# A nanobody against CutA

The target is the divalent-cation tolerance protein CutA from Synechococcales.

Target sequence: MILVLTTEADEGKAGSLADLLLERGLAACVSLTPVLSRYRWQGELHRESEVQLLIKSTKAQLDALHRLVMERHSYDTPEWLTWPAQSSVAYGNWVAASCFSET

Starting nanobody, numbered sequentially rather than by an antibody scheme: EVQLVESGGGQVETGGSLRLSCQASGSISSYNALAWFRQRPGKEREFVATISRSGRYSTYGSSVKGRFTISRDNAKSTVYLQMNSLKPEDTAVYYCYAATPRSQSWGQGTQVTVSS

Predicted starting complex, target first:
Amino acid sequence: MILVLTTEADEGKAGSLADLLLERGLAACVSLTPVLSRYRWQGELHRESEVQLLIKSTKAQLDALHRLVMERHSYDTPEWLTWPAQSSVAYGNWVAASCFSET
Amino acid sequence: EVQLVESGGGQVETGGSLRLSCQASGSISSYNALAWFRQRPGKEREFVATISRSGRYSTYGSSVKGRFTISRDNAKSTVYLQMNSLKPEDTAVYYCYAATPRSQSWGQGTQVTVSS
């Protein structure tokens, strides 16, 4: 299976994106986690409250998933981190069976 | 709980075709996922194909894409796997799979043997 990490500005935006991905069959599950992001910009320390999306999908969906997230994400340059993951057999089967391609 | 019974397995020569059927004991229209998996000799069970509830969307494993077609008939509570251009590496036990978010059901499996 493939995991994808992206971050939205708030719970409403993260929830709307997650629901869209699930509705389109591009993910089996999306977990939402509130996060505090800290970074330096122009010599200053910034602190942001955001909502992280952990997207559980397959390699077969990855291109369509990427396109839809880049289209609908509220940020101009969204976080997009992906990696392969091993799973239990039963969970991996469920994820594989729960993701679909548009014809 | 749904019961799943596969049929249509057998022996066929390389390049041949088979159609697998999976009969469900109840309505299949309520399941989020209906799929086929296979277990090749000495290998773990692997994904073959899945079809969405509406039948509008499907996904295939890379080794079968373009050769296999999954379909469903809700009136007959049946899922099909049309297997064309069969190869010896397609030899496996094929399993029907149905899932909701909270449960998974497997058929007993049907043997497909492709001779060279």

All structures and binding effects described here were computed, and none was measured.

## The CDR2 and CDR3 loops

Trial 1 put tyrosine in place of the binder's Arg56 and methionine in place of Thr59. The predicted effect was neutral. Thr59 had hydrogen-bonded to the target's Gln61 and to the backbone of Cys99 and Ser101, whereas methionine, lacking a hydroxyl, only grazed that region. Tyr56 made backbone hydrogen bonds to the target's Thr103, which arginine had just brushed. Gain and loss may have cancelled, and the starting design remained the running best.

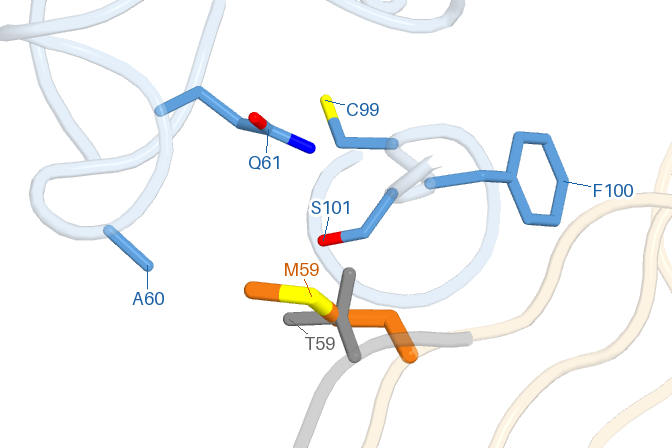
Methionine in place of Thr59 near target Ala60, Gln61 and Cys99 to Ser101, with the old side chain gray, the new one orange and target residues blue. Here and below, any dashes link polar atoms that lie close in one sampled model; a bond that most other predictions lack is treated as absent in the text.

Trial 2 placed asparagine at both Ser52 and Gln104 of the binder, with no appreciable predicted effect. Asn52 lay against the target's Phe100 as serine had. The shorter amide at 104 lost glutamine's hydrogen bond to the backbone of target Ala90, which suggests that this bond was dispensable. Neither mutation was kept.

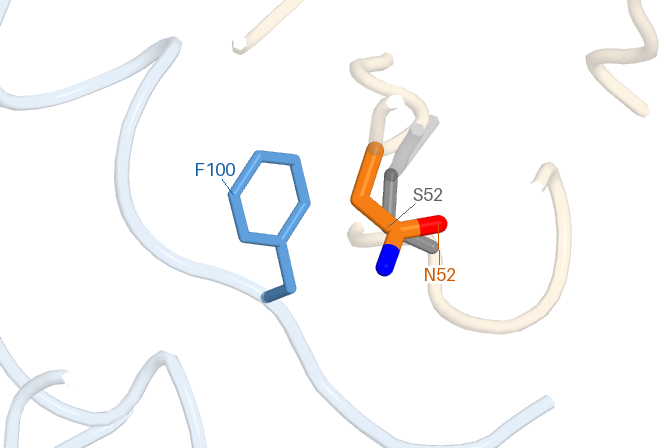
Asparagine in place of Ser52, beside target Phe100.

With leucine in place of the binder's Ser29 and arginine in place of Pro101, trial 3 also had a neutral predicted effect. Position 29, in CDR1, made no lasting contact in either form. Arg101 rested against the target's Trp94, which proline had hardly reached, but the added contact brought no evident benefit and the running best stood.

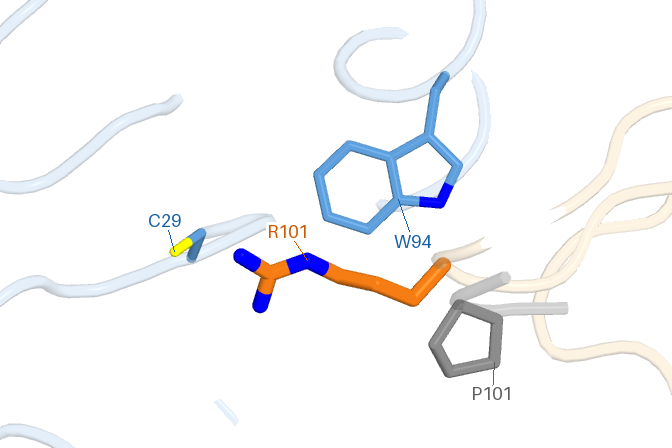
Arginine in place of Pro101, shown with target Cys29 and Trp94.

## The target's Ala97 and C-terminal tail

Trial 4 combined threonine in place of the binder's Ile51 with arginine in place of Tyr97. The predicted effect was strongly negative, and the pair was dropped. No reliable binding pose emerged, so only the old contacts offer clues. Ile51 had been marginal to the target's Phe100, while Tyr97 had packed against the target's Ala97. A flexible, charged side chain is plausibly a poor substitute for a ring over a methyl group, though threonine may also have disturbed CDR2.

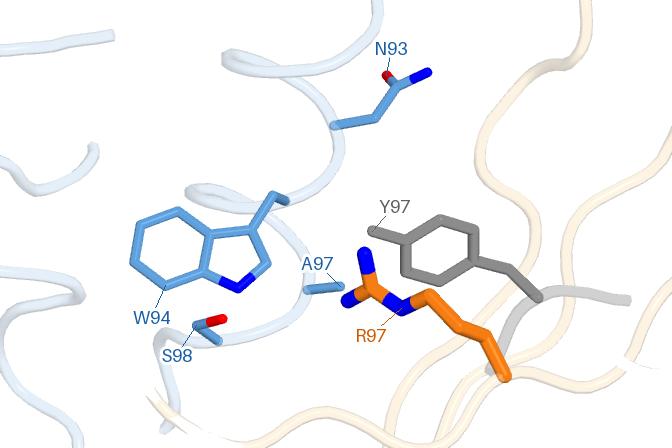
Arginine in place of Tyr97, with target Asn93, Trp94, Ala97 and Ser98.

In trial 5, glycine went in place of the binder's Tyr57 and serine in place of Pro101. The predicted effect was positive, and this became the running best. Tyrosine had packed on the target's Phe100 and Glu102, but glycine only skimmed that stretch, and Ser101 lost proline's faint contact with target Trp94. These reduced contacts do not explain the gain. Both mutations allow more backbone freedom, which may have helped the loops settle, but their contributions could not be separated.

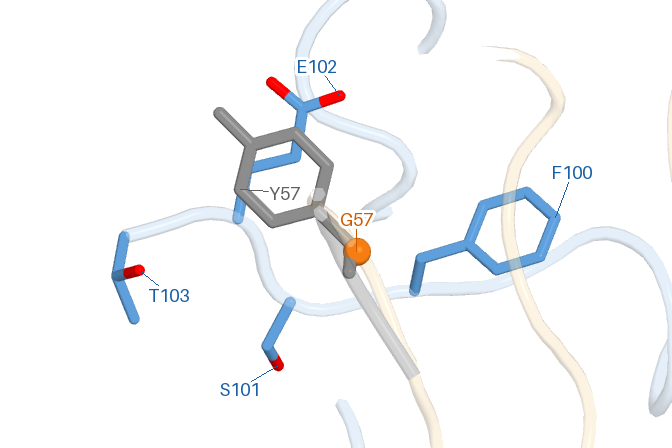
Glycine in place of Tyr57, alongside target Phe100 to Thr103.

Valine in place of the binder's Thr50 and glycine in place of Ser58 made up trial 6. Their predicted effect was strongly negative, leaving no dependable pose, and both were discarded. Thr50 had hydrogen-bonded to the backbone of target Ala97 while packing on Ala97 and Phe100. Valine has nearly the same shape but no hydroxyl. Ser58 had paired backbone to backbone with the target's Ser101, a bond that glycine could still make but might hold less steadily.

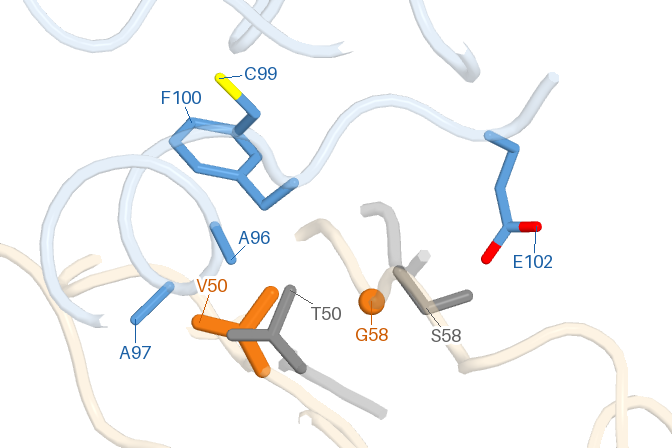
Valine in place of Thr50 and glycine in place of Ser58, with target Ala96, Ala97, Cys99, Phe100 and Glu102.

Trial 7 tried serine in place of the binder's Gly57 and leucine in place of Thr100. The predicted effect was negligible, so the running best was unchanged. Ser57 restored some packing on the target's Phe100, and Leu100 remained at the fringe of target Trp94, as threonine had been. Position 57 apparently did not have to be glycine.

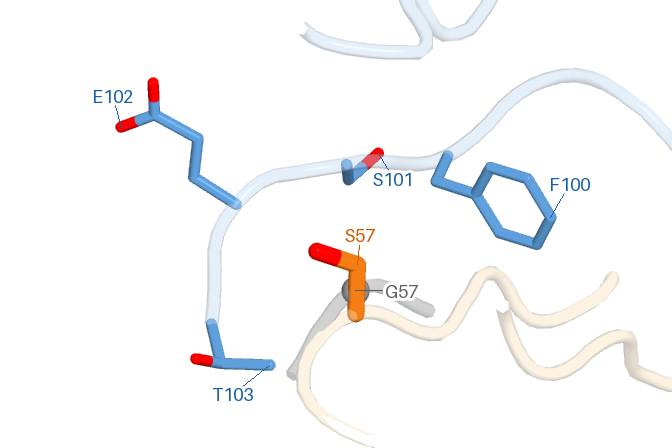
Serine in place of Gly57, next to target Phe100 to Thr103.

For trial 8, phenylalanine in place of the binder's Arg56 and arginine in place of Gly57, the predicted effect was neutral. Phe56 formed a backbone hydrogen bond to the target's Thr103, where arginine had made only light contact. Arg57 reached much farther than glycine, bonding to the backbone of target Glu23 and packing on Arg24, Phe100 and Ser101. It also brought its positive charge close to that of Arg24, which may have offset those gains. The pair was not carried forward.

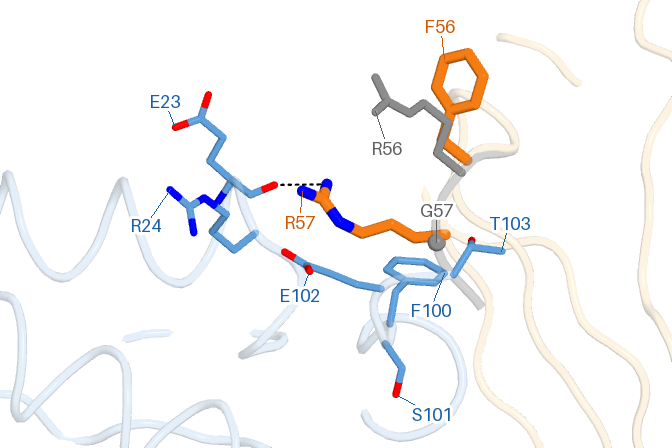
Arginine in place of Gly57 and phenylalanine in place of Arg56, with target Glu23, Arg24 and Phe100 to Thr103.

Trial 9 paired valine in place of the binder's Thr50 with leucine in place of Thr100. The predicted effect was strongly negative, with no convincing pose, and the variant was set aside. Thr100 had only brushed the target's Trp94, and leucine there had been tolerated in trial 7, so valine was the likely cause. Since valine preserves threonine's bulk, this pointed to the hydroxyl and its bond to the backbone of target Ala97.

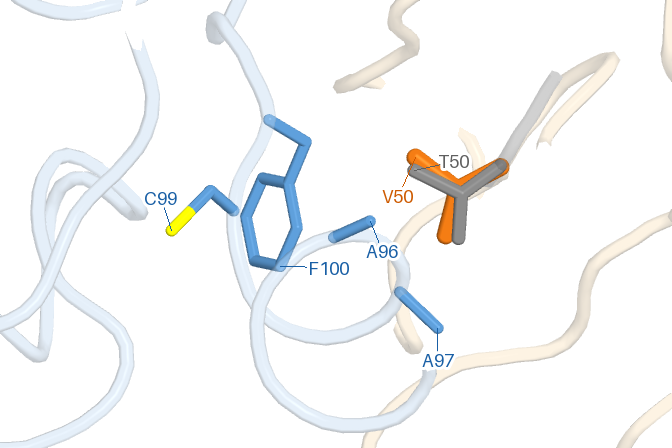
Valine in place of Thr50, facing target Ala96, Ala97, Cys99 and Phe100.

Trial 10 introduced threonine in place of both Ser52 and Tyr97 of the binder. A large negative effect was predicted, and neither was retained. The complex could not be modelled with confidence. Ser52 had packed on the target's Phe100 and Tyr97 on its Ala97. Position 52 had already accepted asparagine, so suspicion fell more on the missing ring, although a branched side chain at 52 could also have been awkward.

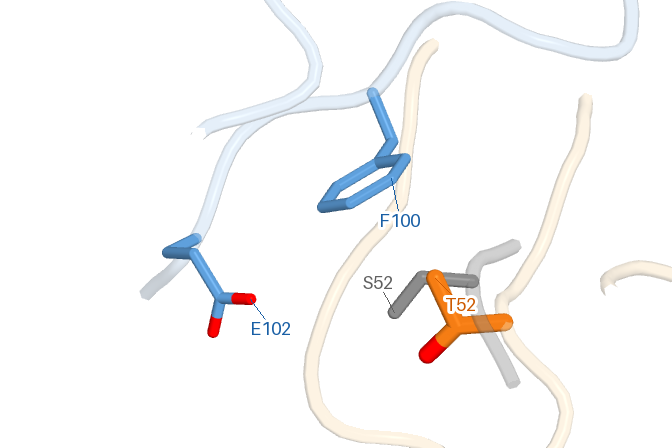
Threonine in place of Ser52, near target Phe100 and Glu102.

## The patch by Gln61 and the helix face

Trial 11 made a single mutation, tryptophan in place of the binder's Thr59. Its predicted effect was positive, giving a new running best. Threonine's hydrogen bonds to the target's Gln61 and the Cys99 backbone gave way to packing across Ala60, Gln61, Phe100 and Ser101. The binder's Thr50 lost its own contact with Phe100. The broad, rigid indole seems to have covered this patch well enough to outweigh those losses, whereas the slimmer methionine of trial 1 had only grazed it.

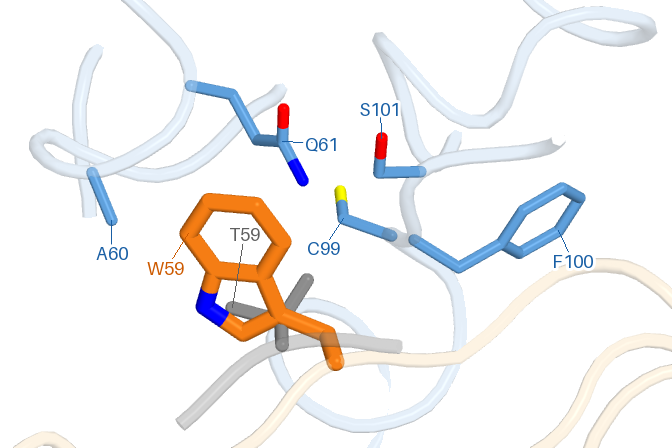
Tryptophan in place of Thr59, with target Ala60, Gln61 and Cys99 to Ser101.

Alanine in place of the binder's Tyr97 was the only mutation in trial 12. The predicted effect was strongly negative, no trustworthy pose was found, and tyrosine stayed. This isolated what trials 4 and 10 had suggested. A methyl group presumably could not fill the space the ring had occupied against the target's helix at Ala97, and the failures involving arginine and threonine fit a need for that ring.

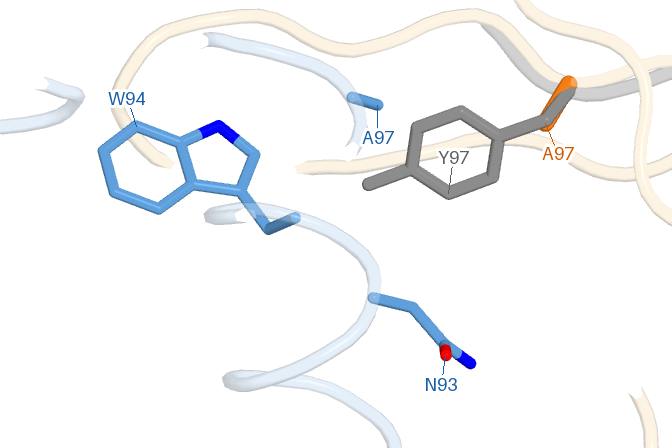
Alanine in place of Tyr97, laid onto the earlier design's pose, with target Asn93, Trp94 and Ala97.

Trial 13 used isoleucine in place of the binder's Thr50 and histidine in place of Arg56. Here the predicted effect was strongly negative, without a credible pose, and the running best held. Arg56 had only touched the end of the target's tail lightly, and aromatic residues there had appeared in neutral trials. Isoleucine was the likelier culprit because, like valine, it cannot hydrogen-bond through its side chain to the backbone of target Ala97.

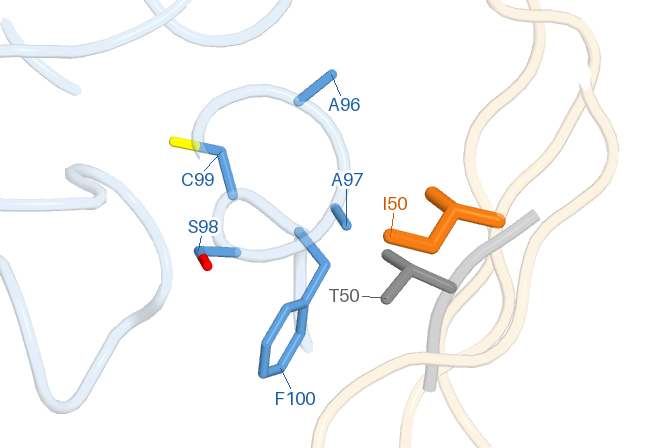
Isoleucine in place of Thr50, beside target Ala96 to Phe100.

In trial 14, phenylalanine in place of the binder's Thr50 came with leucine in place of Ser58. The pair had a large negative predicted effect and was rejected. No pose was firm enough to read. Phenylalanine removed the same hydroxyl and added a ring where threonine had already fitted closely against target Ala97. Leucine may have disturbed the backbone pairing of position 58 with target Ser101, but its share is unknown.

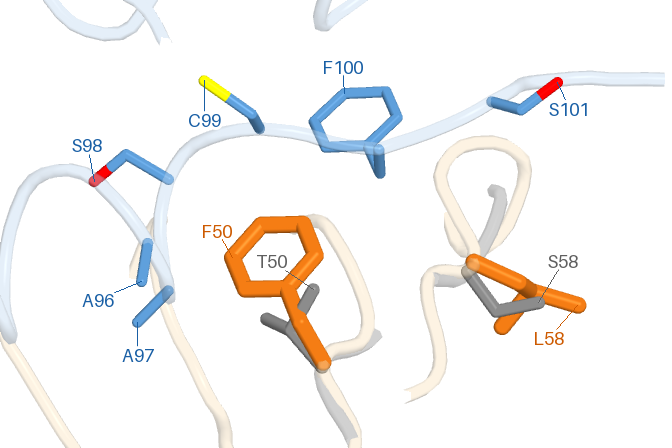
Phenylalanine in place of Thr50 and leucine in place of Ser58, laid onto the earlier design's pose, with target Ala96 to Ser101.

## Around the target's Trp94 and Phe100

Trial 15 set proline in place of the binder's Arg53 and aspartate in place of Thr100. The predicted effect was positive, and both entered the running best. Neither old residue had held a steady contact. Pro53 now packed on the target's Phe100, and Asp100 hydrogen-bonded through its backbone to target Trp94. The binder's unchanged Asn32 also gained packing on Trp94 and hydrogen bonds to Trp94 and Ser98, while its Trp106 lost contact with target Asn93. This looked like a reseating of the loops, for which neither mutation can be credited alone.

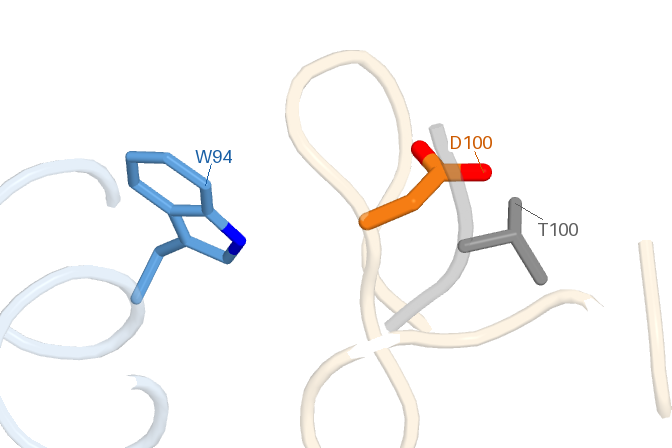
Aspartate in place of Thr100, near target Trp94.

Trial 16 put threonine in place of both Ser58 and Trp59 of the binder. The predicted effect was strongly negative, so neither was adopted. Thr58 kept the backbone pairing with target Ser101. Thr59 recovered its hydrogen bonds to the target's Gln61 and Cys99 backbone but gave up the indole's broad packing. The binder's Asn32 also lost its hold on target Trp94 and Ser98, although Trp106 returned to Asn93. The result agreed with trial 11 in favoring tryptophan, though Thr58 may have contributed.

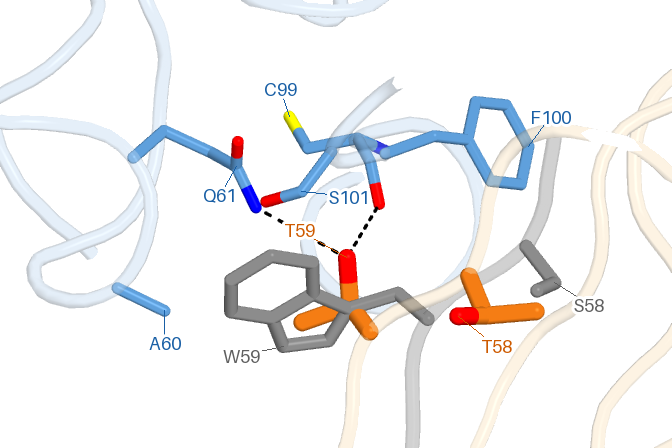
Threonine in place of Trp59 and Ser58, with target Ala60, Gln61 and Cys99 to Ser101.

Tyrosine in place of the binder's Ser52 and glycine in place of Ser58 formed trial 17. The predicted effect was strongly negative, with no reliable pose, and the running best was kept. A large ring may have crowded the target's Phe100, where serine and asparagine had fitted. Glycine may instead, or also, have loosened the backbone pairing with target Ser101.

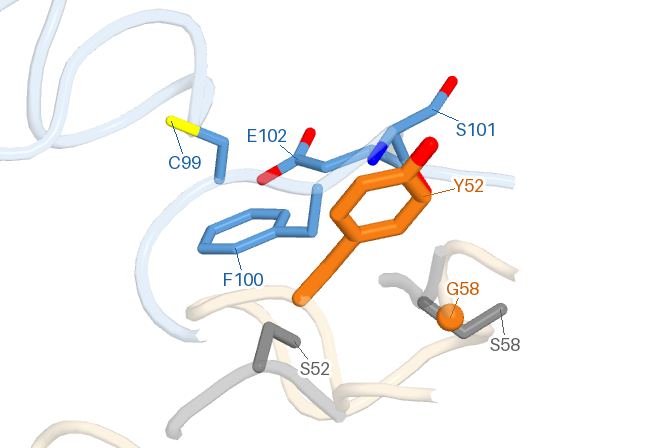
Tyrosine in place of Ser52 and glycine in place of Ser58, laid onto the earlier design's pose, with target Cys99 to Glu102.

## The resulting complex

The best design overall came from trial 15 and carried Pro53, Gly57, Trp59, Asp100 and Ser101. Its predicted binding was far better than that of the start, and its interface was modelled with confidence.

Final nanobody sequence: EVQLVESGGGQVETGGSLRLSCQASGSISSYNALAWFRQRPGKEREFVATISPSGRGSWYGSSVKGRFTISRDNAKSTVYLQMNSLKPEDTAVYYCYAADSRSQSWGQGTQVTVSS

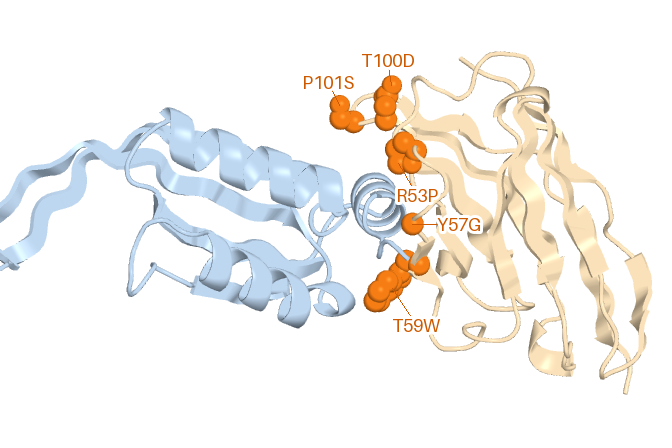
The whole final complex, with the target pale blue, the binder pale orange and side chains that differ from the start as orange spheres.

## What this target wants from a binder

The predictions favor a binder that covers the target's helix around Asn93 to Ala97 and runs along the tail beyond it. On the helix, they favor keeping the binder's Tyr97, which in the final model packed on target Asn93 and Ala97 and bonded to the Trp94 backbone. They also favor the small, hydroxyl-bearing Thr50, although it was never mutated alone. The binder's Ala33, Phe37 and Phe47 added nonpolar packing but went untested.

Along the tail, the predictions favor a broad aromatic at binder position 59, spanning target Ala60, Gln61, Phe100 and Ser101. They also support a compact residue at 52 and an undisturbed Ser58, though every change at 58 came with another suspect mutation. Pro53 with Asp100, and Gly57 with Ser101, are supported as pairs. Binder positions 29, 56, 57, 101 and 104 appeared tolerant, and extra contacts from these positions did not reliably improve predicted binding.

The changes to avoid are removing the ring at 97, putting a nonpolar residue at 50 and returning 59 to threonine. Bulk at 52 and positive charge near the target's Arg24 deserve caution on weaker evidence.